# Reworking a Minibinder Against a Cupin Domain

The target is a cupin domain-containing protein from Actinomycetota. The binder is a 90-residue minibinder.

Target sequence: MGHGFGSIDELGEGHGFRKVRAPLGVTAFGANVIVYPPGFKGFHHFHDTQDELYFVHSGSAHVEVEDEDRILGPGGLVHVESTTPRRVSNASDTDDLVMLVIGGKGGYVERDGHMVDEADVERRASFGRAEARPSESR

Starting design: MKKKLSKENQEVLEKFEKKIKEVLESDDGDDYGSVNVHLSDNYSAEDAEELLESLEDIVEFLKENGREALMLVVDLKRKLATLFFQAKDK

This is the structural model for those sequences.
Amino acid sequence: MGHGFGSIDELGEGHGFRKVRAPLGVTAFGANVIVYPPGFKGFHHFHDTQDELYFVHSGSAHVEVEDEDRILGPGGLVHVESTTPRRVSNASDTDDLVMLVIGGKGGYVERDGHMVDEADVERRASFGRAEARPSESR
Amino acid sequence: MKKKLSKENQEVLEKFEKKIKEVLESDDGDDYGSVNVHLSDNYSAEDAEELLESLEDIVEFLKENGREALMLVVDLKRKLATLFFQAKDK
């Protein structure tokens, strides 16, 4: 099948790297959940090819990219191009840092989405009526 | 200097070896990985120091299989030990 379900808690326990690709059947990009203990200093590294997007699920991340740094809380995001040196550490002395990291190369494909149900096409069209003034509702 | 390894840490090291073997069998090509082992409820800071001094065989086992040990984290509240490693032969 072309899909898989899971959760952070199902992918592993405790600290470390929780693998995402194989358990969920992901083939188009890299993905890991990373859990760092309080005060954990991450590894200063870069990649040859893979761009990465980091998303902070919970906790607090200290992100060092080249000669810049920032603290990111839950919902925080950072993109890092492949060869850019980075280090991501747990900024908290008390809480775990939980992150999702996605990596890939190959770019965005625009206008690739399609609706399956005609009811959803109708709902999308109805949002436009407030501006276009036609009173037809089908 | 000879180090006497407690029965508890003997079991911890055996579990680490087993989990590392499982990772090697399912090699997914990722650059980084980790394995964790549960510790007894009475596992102490002294037990953790002993474990840290007793990793030689596990580190060598990782090297023989194209991995480099990076860090051991012992969480005494959760009673979990986590060994971080990196793939070296890509």

The effects described here were predicted by scoring modelled complexes; no structure or binding result was measured.

## The site

The starting design met the target through a loop and three β-strands. In the loop, the binder's D28 and D30 lay beside the target's basic K19 and R21. On the first strand, Y32 packed against F17 and H45, while S34, N36 and H38 reached G16, F17, E13 and H15. The other strands placed L70, M71, V73 and F84 over a greasy patch of the target that included P37, F40 and F43. Nearby, R78 formed a salt bridge with D96 and a hydrogen bond with H15. Each design below was compared with the parent, the best design so far.

## H38F, L70I and L80F

In the starting design, H38 hydrogen-bonded to the target's E13 and packed against it, L70 packed on F43, and L80 came only near G14. With all three mutations, the design scored below the parent, which was kept. F38 still packed on E13 but lost the hydrogen bond, I70 kept F43, and F80 now packed on G14. Phenylalanine cannot hydrogen-bond through its side chain, a likely handicap beside an acid, though the three effects cannot be separated.

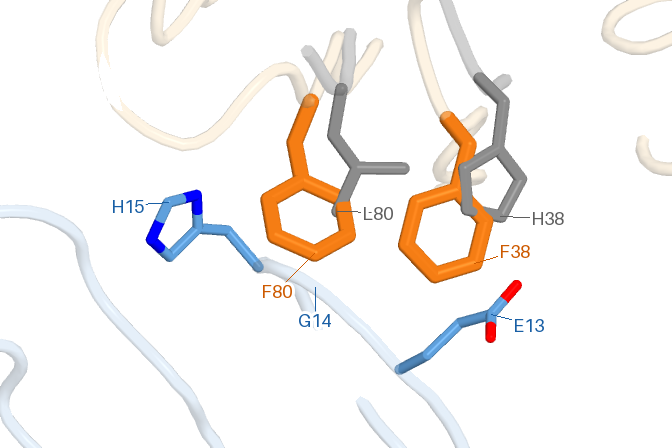
L80F and H38F near target residues E13, G14 and H15, with the old side chains in gray, the new ones in orange and the target's residues in blue. The close-ups each come from a single predicted structure, whose polar contacts are dashed; the text counts only contacts that most of the models share.

## Y32M, S34F, D75Q and R78T

Y32 packed on the target's F17 and H45, and its backbone hydrogen-bonded to K19. The S34 side chain hydrogen-bonded to the backbone of F17, D75 packed on H15, and R78 paired with D96 and H15. This design fell far below the parent in silico, so none of its mutations was carried forward. The model gave no reliable placement for the new side chains, so their contacts cannot be read. One plausible factor is the loss of R78's positive charge opposite D96.

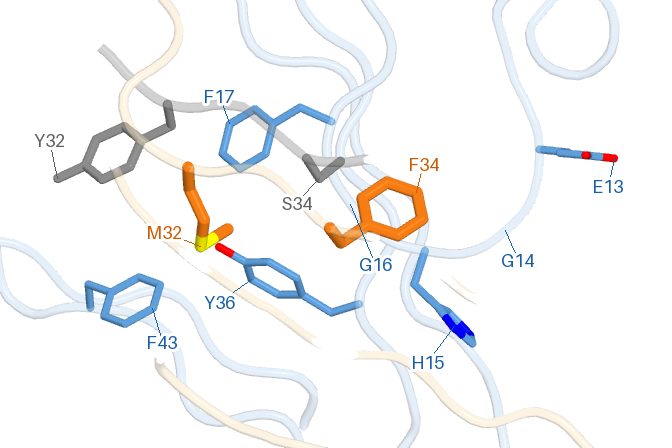
S34F and Y32M, with target residues E13, G14, H15, G16, F17, Y36 and F43.

## D30L, D31E and G33A

D30 formed salt bridges with the target's K19 and R21; D31 came near H47, and G33 near F17 and K19. The mutated design underperformed the parent in silico and was dropped. L30 only approached N32, E31 held no lasting contact, and A33 stayed near F17. Backbone hydrogen bonds from D28 to R21 and from Y32 to K19 also disappeared. Swapping an acid for a greasy side chain beside two basic residues probably hurt, but the set does not isolate D30L.

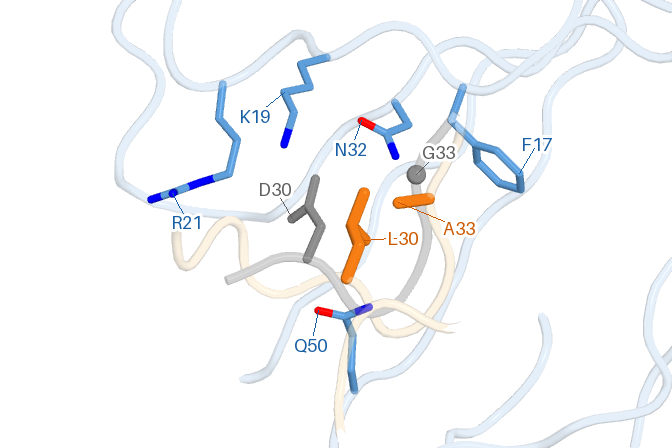
D30L and G33A, with target residues F17, K19, R21, N32 and Q50.

## M71E

M71, on the binder's second strand, packed on the target's F40. Replacing it with glutamate produced a design that outperformed the parent in silico, and M71E was carried forward. E71 still packed on F40, and no other contact change was seen. The mutation acted alone, so the gain belongs to it, but the contacts do not explain it.

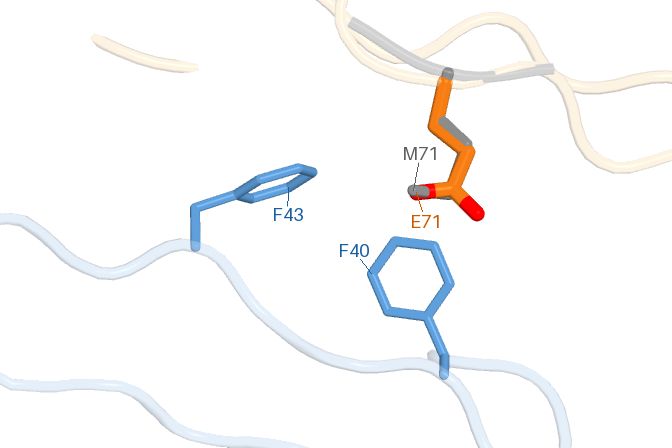
M71E, with target residues F40 and F43.

## G33N, R67W and D75H

G33 sat close to the target's F17 and K19, R67 touched nothing lasting, and D75 packed on H15. Together the mutations gave a design that ranked below the parent, which stayed in place. N33 gained a hydrogen bond to K19, W67 found no steady partner, and H75 still packed on H15. Elsewhere, packing was lost between S34 and G16, V73 and P37, and L80 and E13. Those losses may have outweighed the new hydrogen bond.

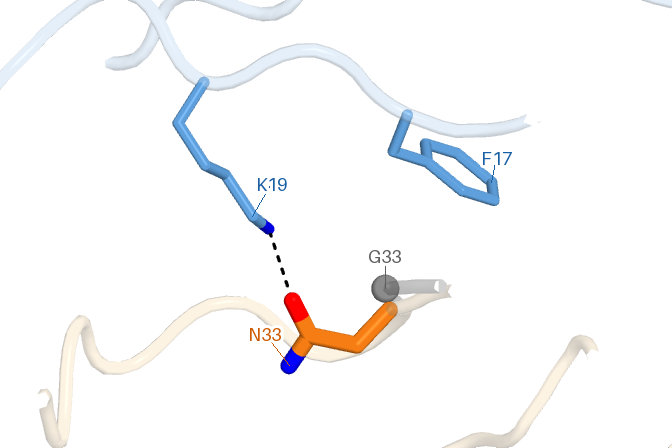
G33N, with target residues F17 and K19.

## F84Y

F84, on the third strand, packed among the target's G16, F17, Y36, F40 and F43. Tyrosine differs from it only by a hydroxyl group. The design with this single mutation scored below the parent and was set aside. Y84 kept all of those neighbors, and H38 regained packing on E13, but S34, E71 and V73 lost packing on G16, F40 and P37. A polar hydroxyl is probably a poor fit in so greasy a cluster.

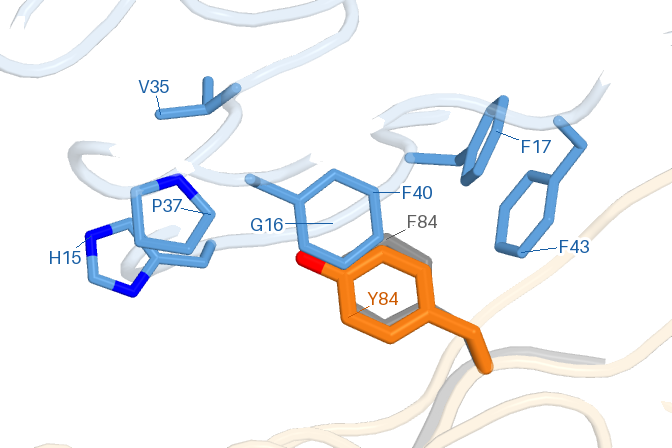
F84Y, with target residues H15, G16, F17, V35, P37, F40 and F43.

## E71D

E71 packed on the target's F40. Aspartate keeps the negative charge on a shorter side chain. The change made essentially no difference to the predicted ranking, and the parent kept E71. D71 still packed on F40, which suggests that the shorter acid serves about as well here.

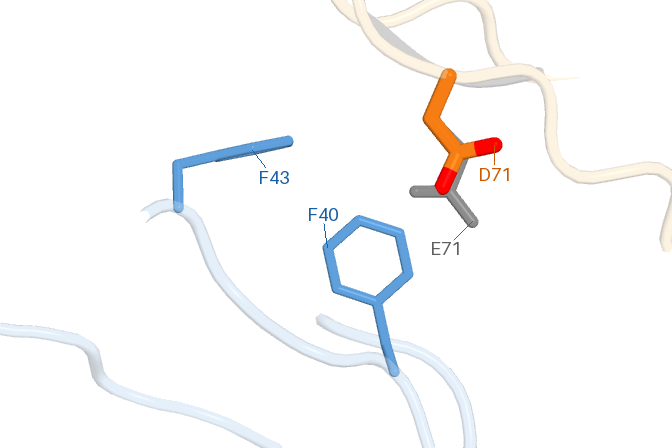
E71D, with target residues F40 and F43.

## D28A, D31Y, L70R and D75L

D28 formed a salt bridge with the target's K19, and its backbone hydrogen-bonded to R21. D31 hydrogen-bonded to H47, L70 packed on F43, and D75 packed on H15. The combined design scored far below the parent and was rejected. No dependable pose emerged, so the new contacts are unknown. Losing D28's charge opposite K19 and placing a charged arginine by F43 are both plausible causes.

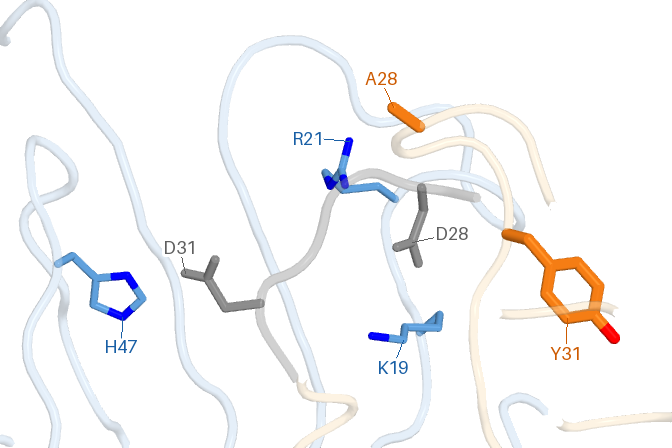
D31Y and D28A, the variant laid onto the earlier design's pose, with target residues K19, R21 and H47.

## L70V

L70 packed on the target's F43. Valine is also greasy but smaller. On its own, this mutation yielded a design that ranked below the parent, so L70 remained. V70 still touched F43, but F84 lost its packing on that same residue and D31 lost its hydrogen bond to H47. The smaller side chain probably filled the space around F43 less well.

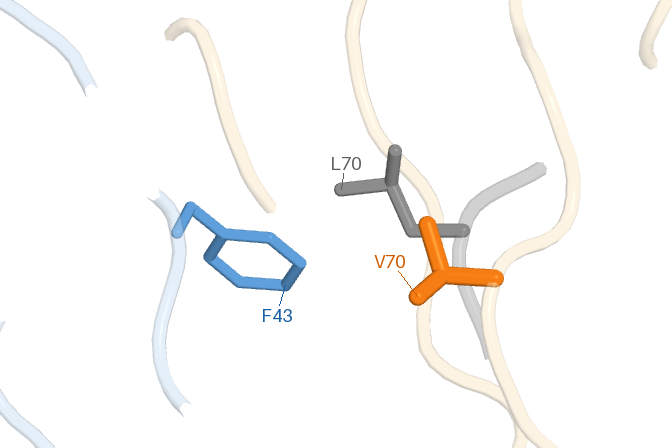
L70V, with target residue F43.

## D31N, L70Y, V73A and R78Y

D31 hydrogen-bonded to the target's H47, L70 packed on F43, V73 packed on P37 and F40, and R78 paired with D96 and H15. With all four replaced, the predicted result was much worse than the parent's, and nothing was carried forward. The model again settled on no trustworthy pose. Alanine offers less greasy surface than valine to P37 and F40, a possible contributor among several.

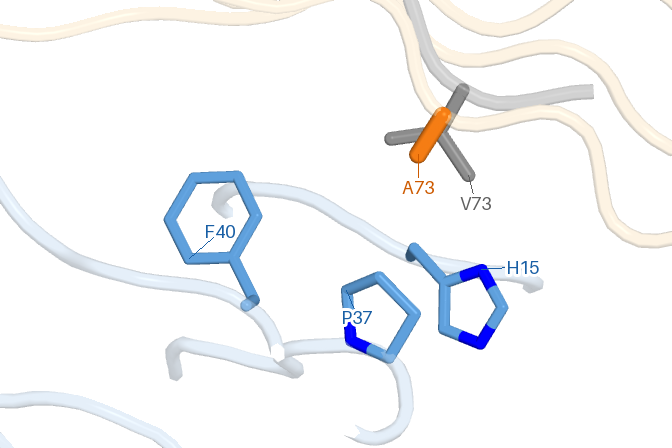
V73A, with target residues H15, P37 and F40.

## D31T, Y32F, L52Y and L80W

D31 hydrogen-bonded to the target's H47. Y32 packed on F17, F43 and H45, with a backbone hydrogen bond to K19; L52 touched nothing lasting, and L80 packed on E13. This design scored above the parent, and all four mutations were carried forward. F32 kept every Y32 contact, W80 packed on G14 as well as E13, T31 only approached H47, and Y52 made no steady contact. The design also lost D30's salt bridge with R21 and H38's hydrogen bond to E13. Tryptophan's larger surface may have helped, but F80 had also reached G14 in a weaker design, so the credit stays shared.

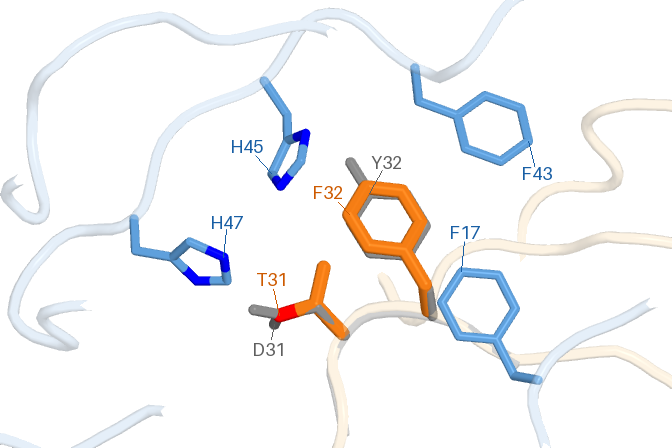
Y32F and D31T, with target residues F17, F43, H45 and H47.

## Q86M

Q86, on the third strand, had no lasting contact with the target. Its replacement by methionine left the design level with the parent, which was retained. M86 packed on the target's M115, and the whole pose shifted. D27 formed a salt bridge with R111, while the backbones of D28 and G29 hydrogen-bonded to Y108. The contacts do not explain why these additions brought no predicted gain.

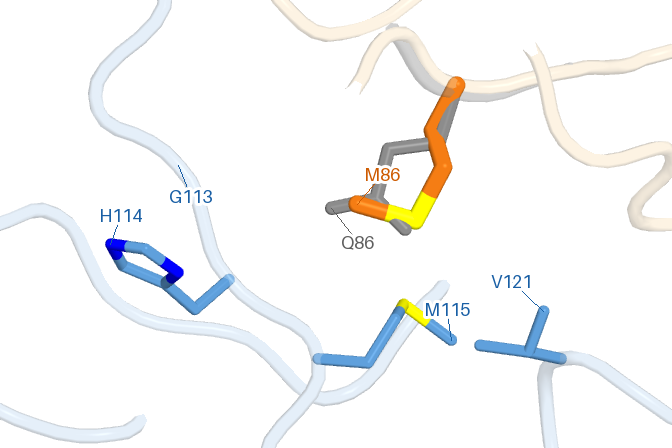
Q86M, the old binder laid onto the new pose, with target residues G113, H114, M115 and V121.

## L55M, R67W and Q86M

None of L55, R67 and Q86 held a steady contact with the target. Mutated together, they gave a design that outperformed the parent in silico, and all three changes were carried forward. M55 packed on F127, M86 packed on M115, and W67 came near R111. The shifted pose and the new loop contacts to R111 and Y108 matched those seen with Q86M alone. Since that mutation alone had changed little, L55M, R67W or both probably mattered, perhaps through added greasy contact.

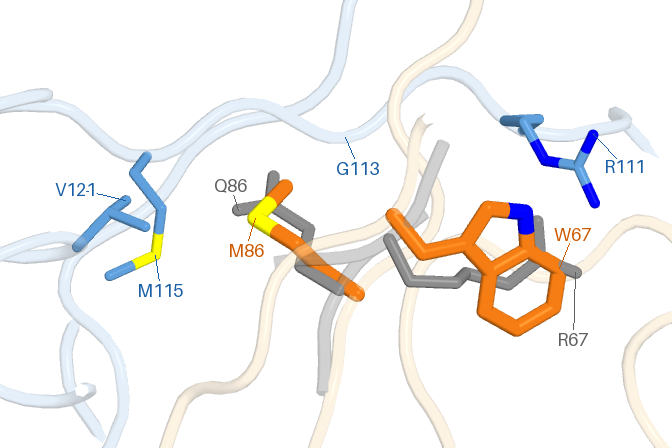
Q86M and R67W, the old binder laid onto the new pose, with target residues R111, G113, M115 and V121.

## A69G, E71P, D75L and K90M

A69 packed on the target's F127. E71 packed on F40 and now formed a salt bridge with R124, D75 packed on H15, and K90 touched nothing lasting. The resulting design trailed the parent by a wide margin and was discarded. G69 and P71 lost their contacts, M90 gained none, and L75 packed on H15, P37 and F40. The pose moved: L72 and K77 gained packing, while D27, D28 and M55 lost contacts with R111, Y108 and F127. Proline carries no charge to pair with R124, a probable part of the cost.

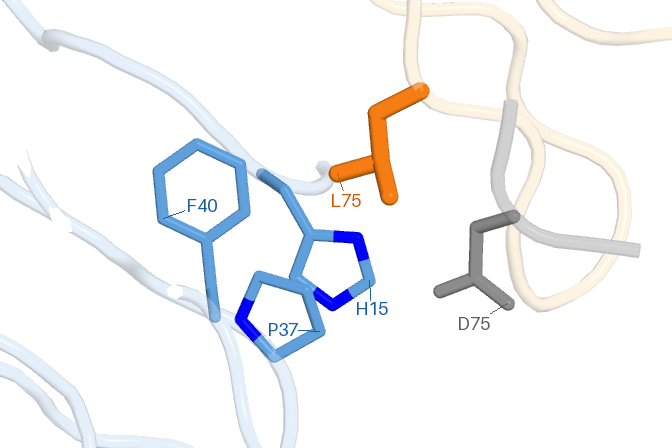
D75L, the old binder laid onto the new pose, with target residues H15, P37 and F40.

## K4H, G33N and N36P

K4 made no lasting contact, G33 lay near the target's F17 and K19, and the N36 side chain hydrogen-bonded to the backbone of E13 and H15. The mutated design matched the parent closely, and the parent was kept. P36 only approached E13 and H15, while N33 hydrogen-bonded to K19. W67 gained packing on R111, S34 lost its packing on G16, and H4 touched nothing. The contacts do not show why losing N36's hydrogen bonds carried no visible penalty.

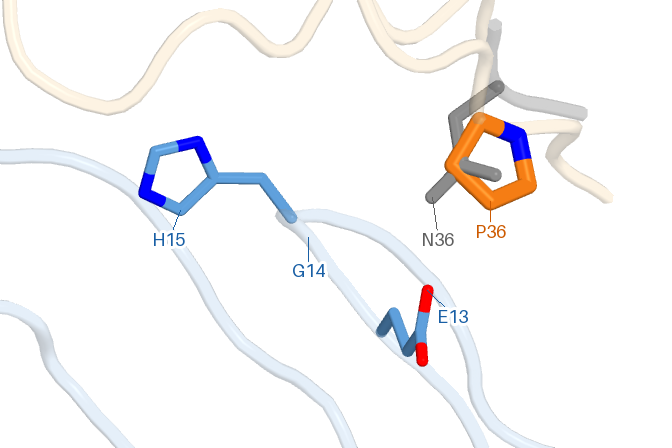
N36P, with target residues E13, G14 and H15.

## K18E, D47Q and R78S

K18 and D47 had no steady contact with the target, while R78 hydrogen-bonded to H15 and formed a salt bridge with D96. The design scored about level with the parent, which stayed unchanged. S78 only approached H15, and E18 and Q47 remained without contacts. Packing also vanished between S34 and G16, A69 and F127, and V73 and P37. R78's charge pairing may therefore count for less than it appears to, unless another mutation masked its loss.

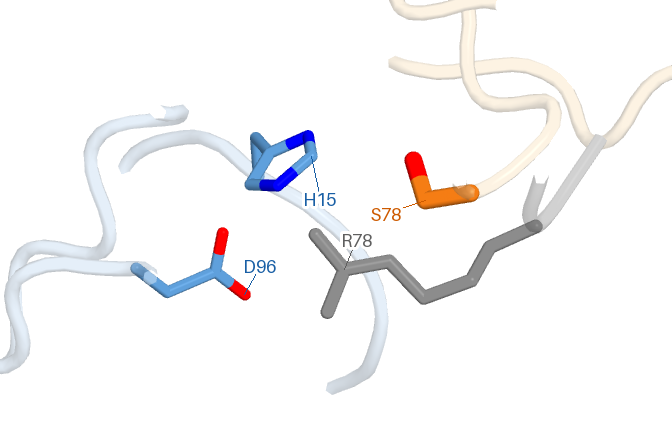
R78S, with target residues H15 and D96.

## G33N

G33 lay near the target's F17 and K19, and here its mutation to asparagine was tested alone. The design underperformed the parent in silico, and G33 was retained. N33 hydrogen-bonded to K19, W67 packed on R111, and the backbones of L70 and A125 became hydrogen-bonded. The added contacts do not explain the drop. Asparagine's larger side chain may simply suit this position less well than glycine.

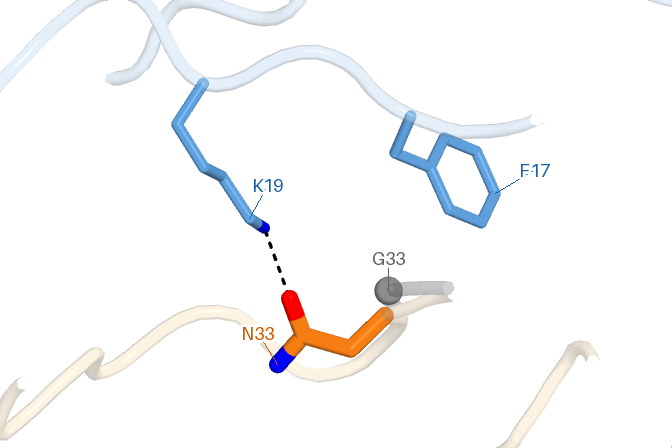
G33N, with target residues F17 and K19.

## The final design

The overall best was the design that combined M71E; D31T, Y32F, L52Y and L80W; and L55M, R67W and Q86M. It scored far above the starting design in silico, with a confidently modelled interface.

Final design: MKKKLSKENQEVLEKFEKKIKEVLESDDGDTFGSVNVHLSDNYSAEDAEELYESMEDIVEFLKENGWEALELVVDLKRKWATLFFMAKDK

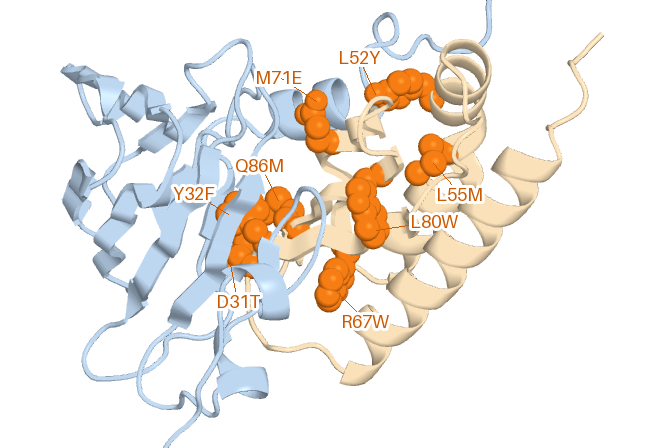
The whole final complex, with the target in pale blue, the binder in pale orange and the side chains that differ from the start shown as orange spheres.

## What this target wants from a binder

The predictions favor a greasy center with charged edges. At position 84, phenylalanine suits the target's F17, F40 and F43 better than tyrosine. At 70, leucine is the safest choice against F43: valine alone scored lower, and isoleucine, arginine and tyrosine appeared only in weaker combinations. Position 32 seems to want an aromatic side chain, and V73 looks worth keeping over P37 and F40, though both lessons come from combined mutations.

Around that center, an acid at 71 is the clearest polar lesson. Glutamate improved on methionine, and aspartate did about as well. Acids at 28 and 30 suit the target's basic K19, although their replacements were never tested alone. D75 also seems worth keeping, since every set that changed it scored lower. Position 33 favors glycine: asparagine alone scored lower despite its hydrogen bond to K19.

At the outer edge, the predictions favor tryptophan at 80, and methionines at 55 and 86 with tryptophan at 67, as sets rather than as proven single improvements. R78 and N36 look more tolerant, because some sets that removed their contacts held level. What to avoid is a polar group in the greasy center, lost acids beside K19, and the assumption that an extra contact always means stronger predicted binding.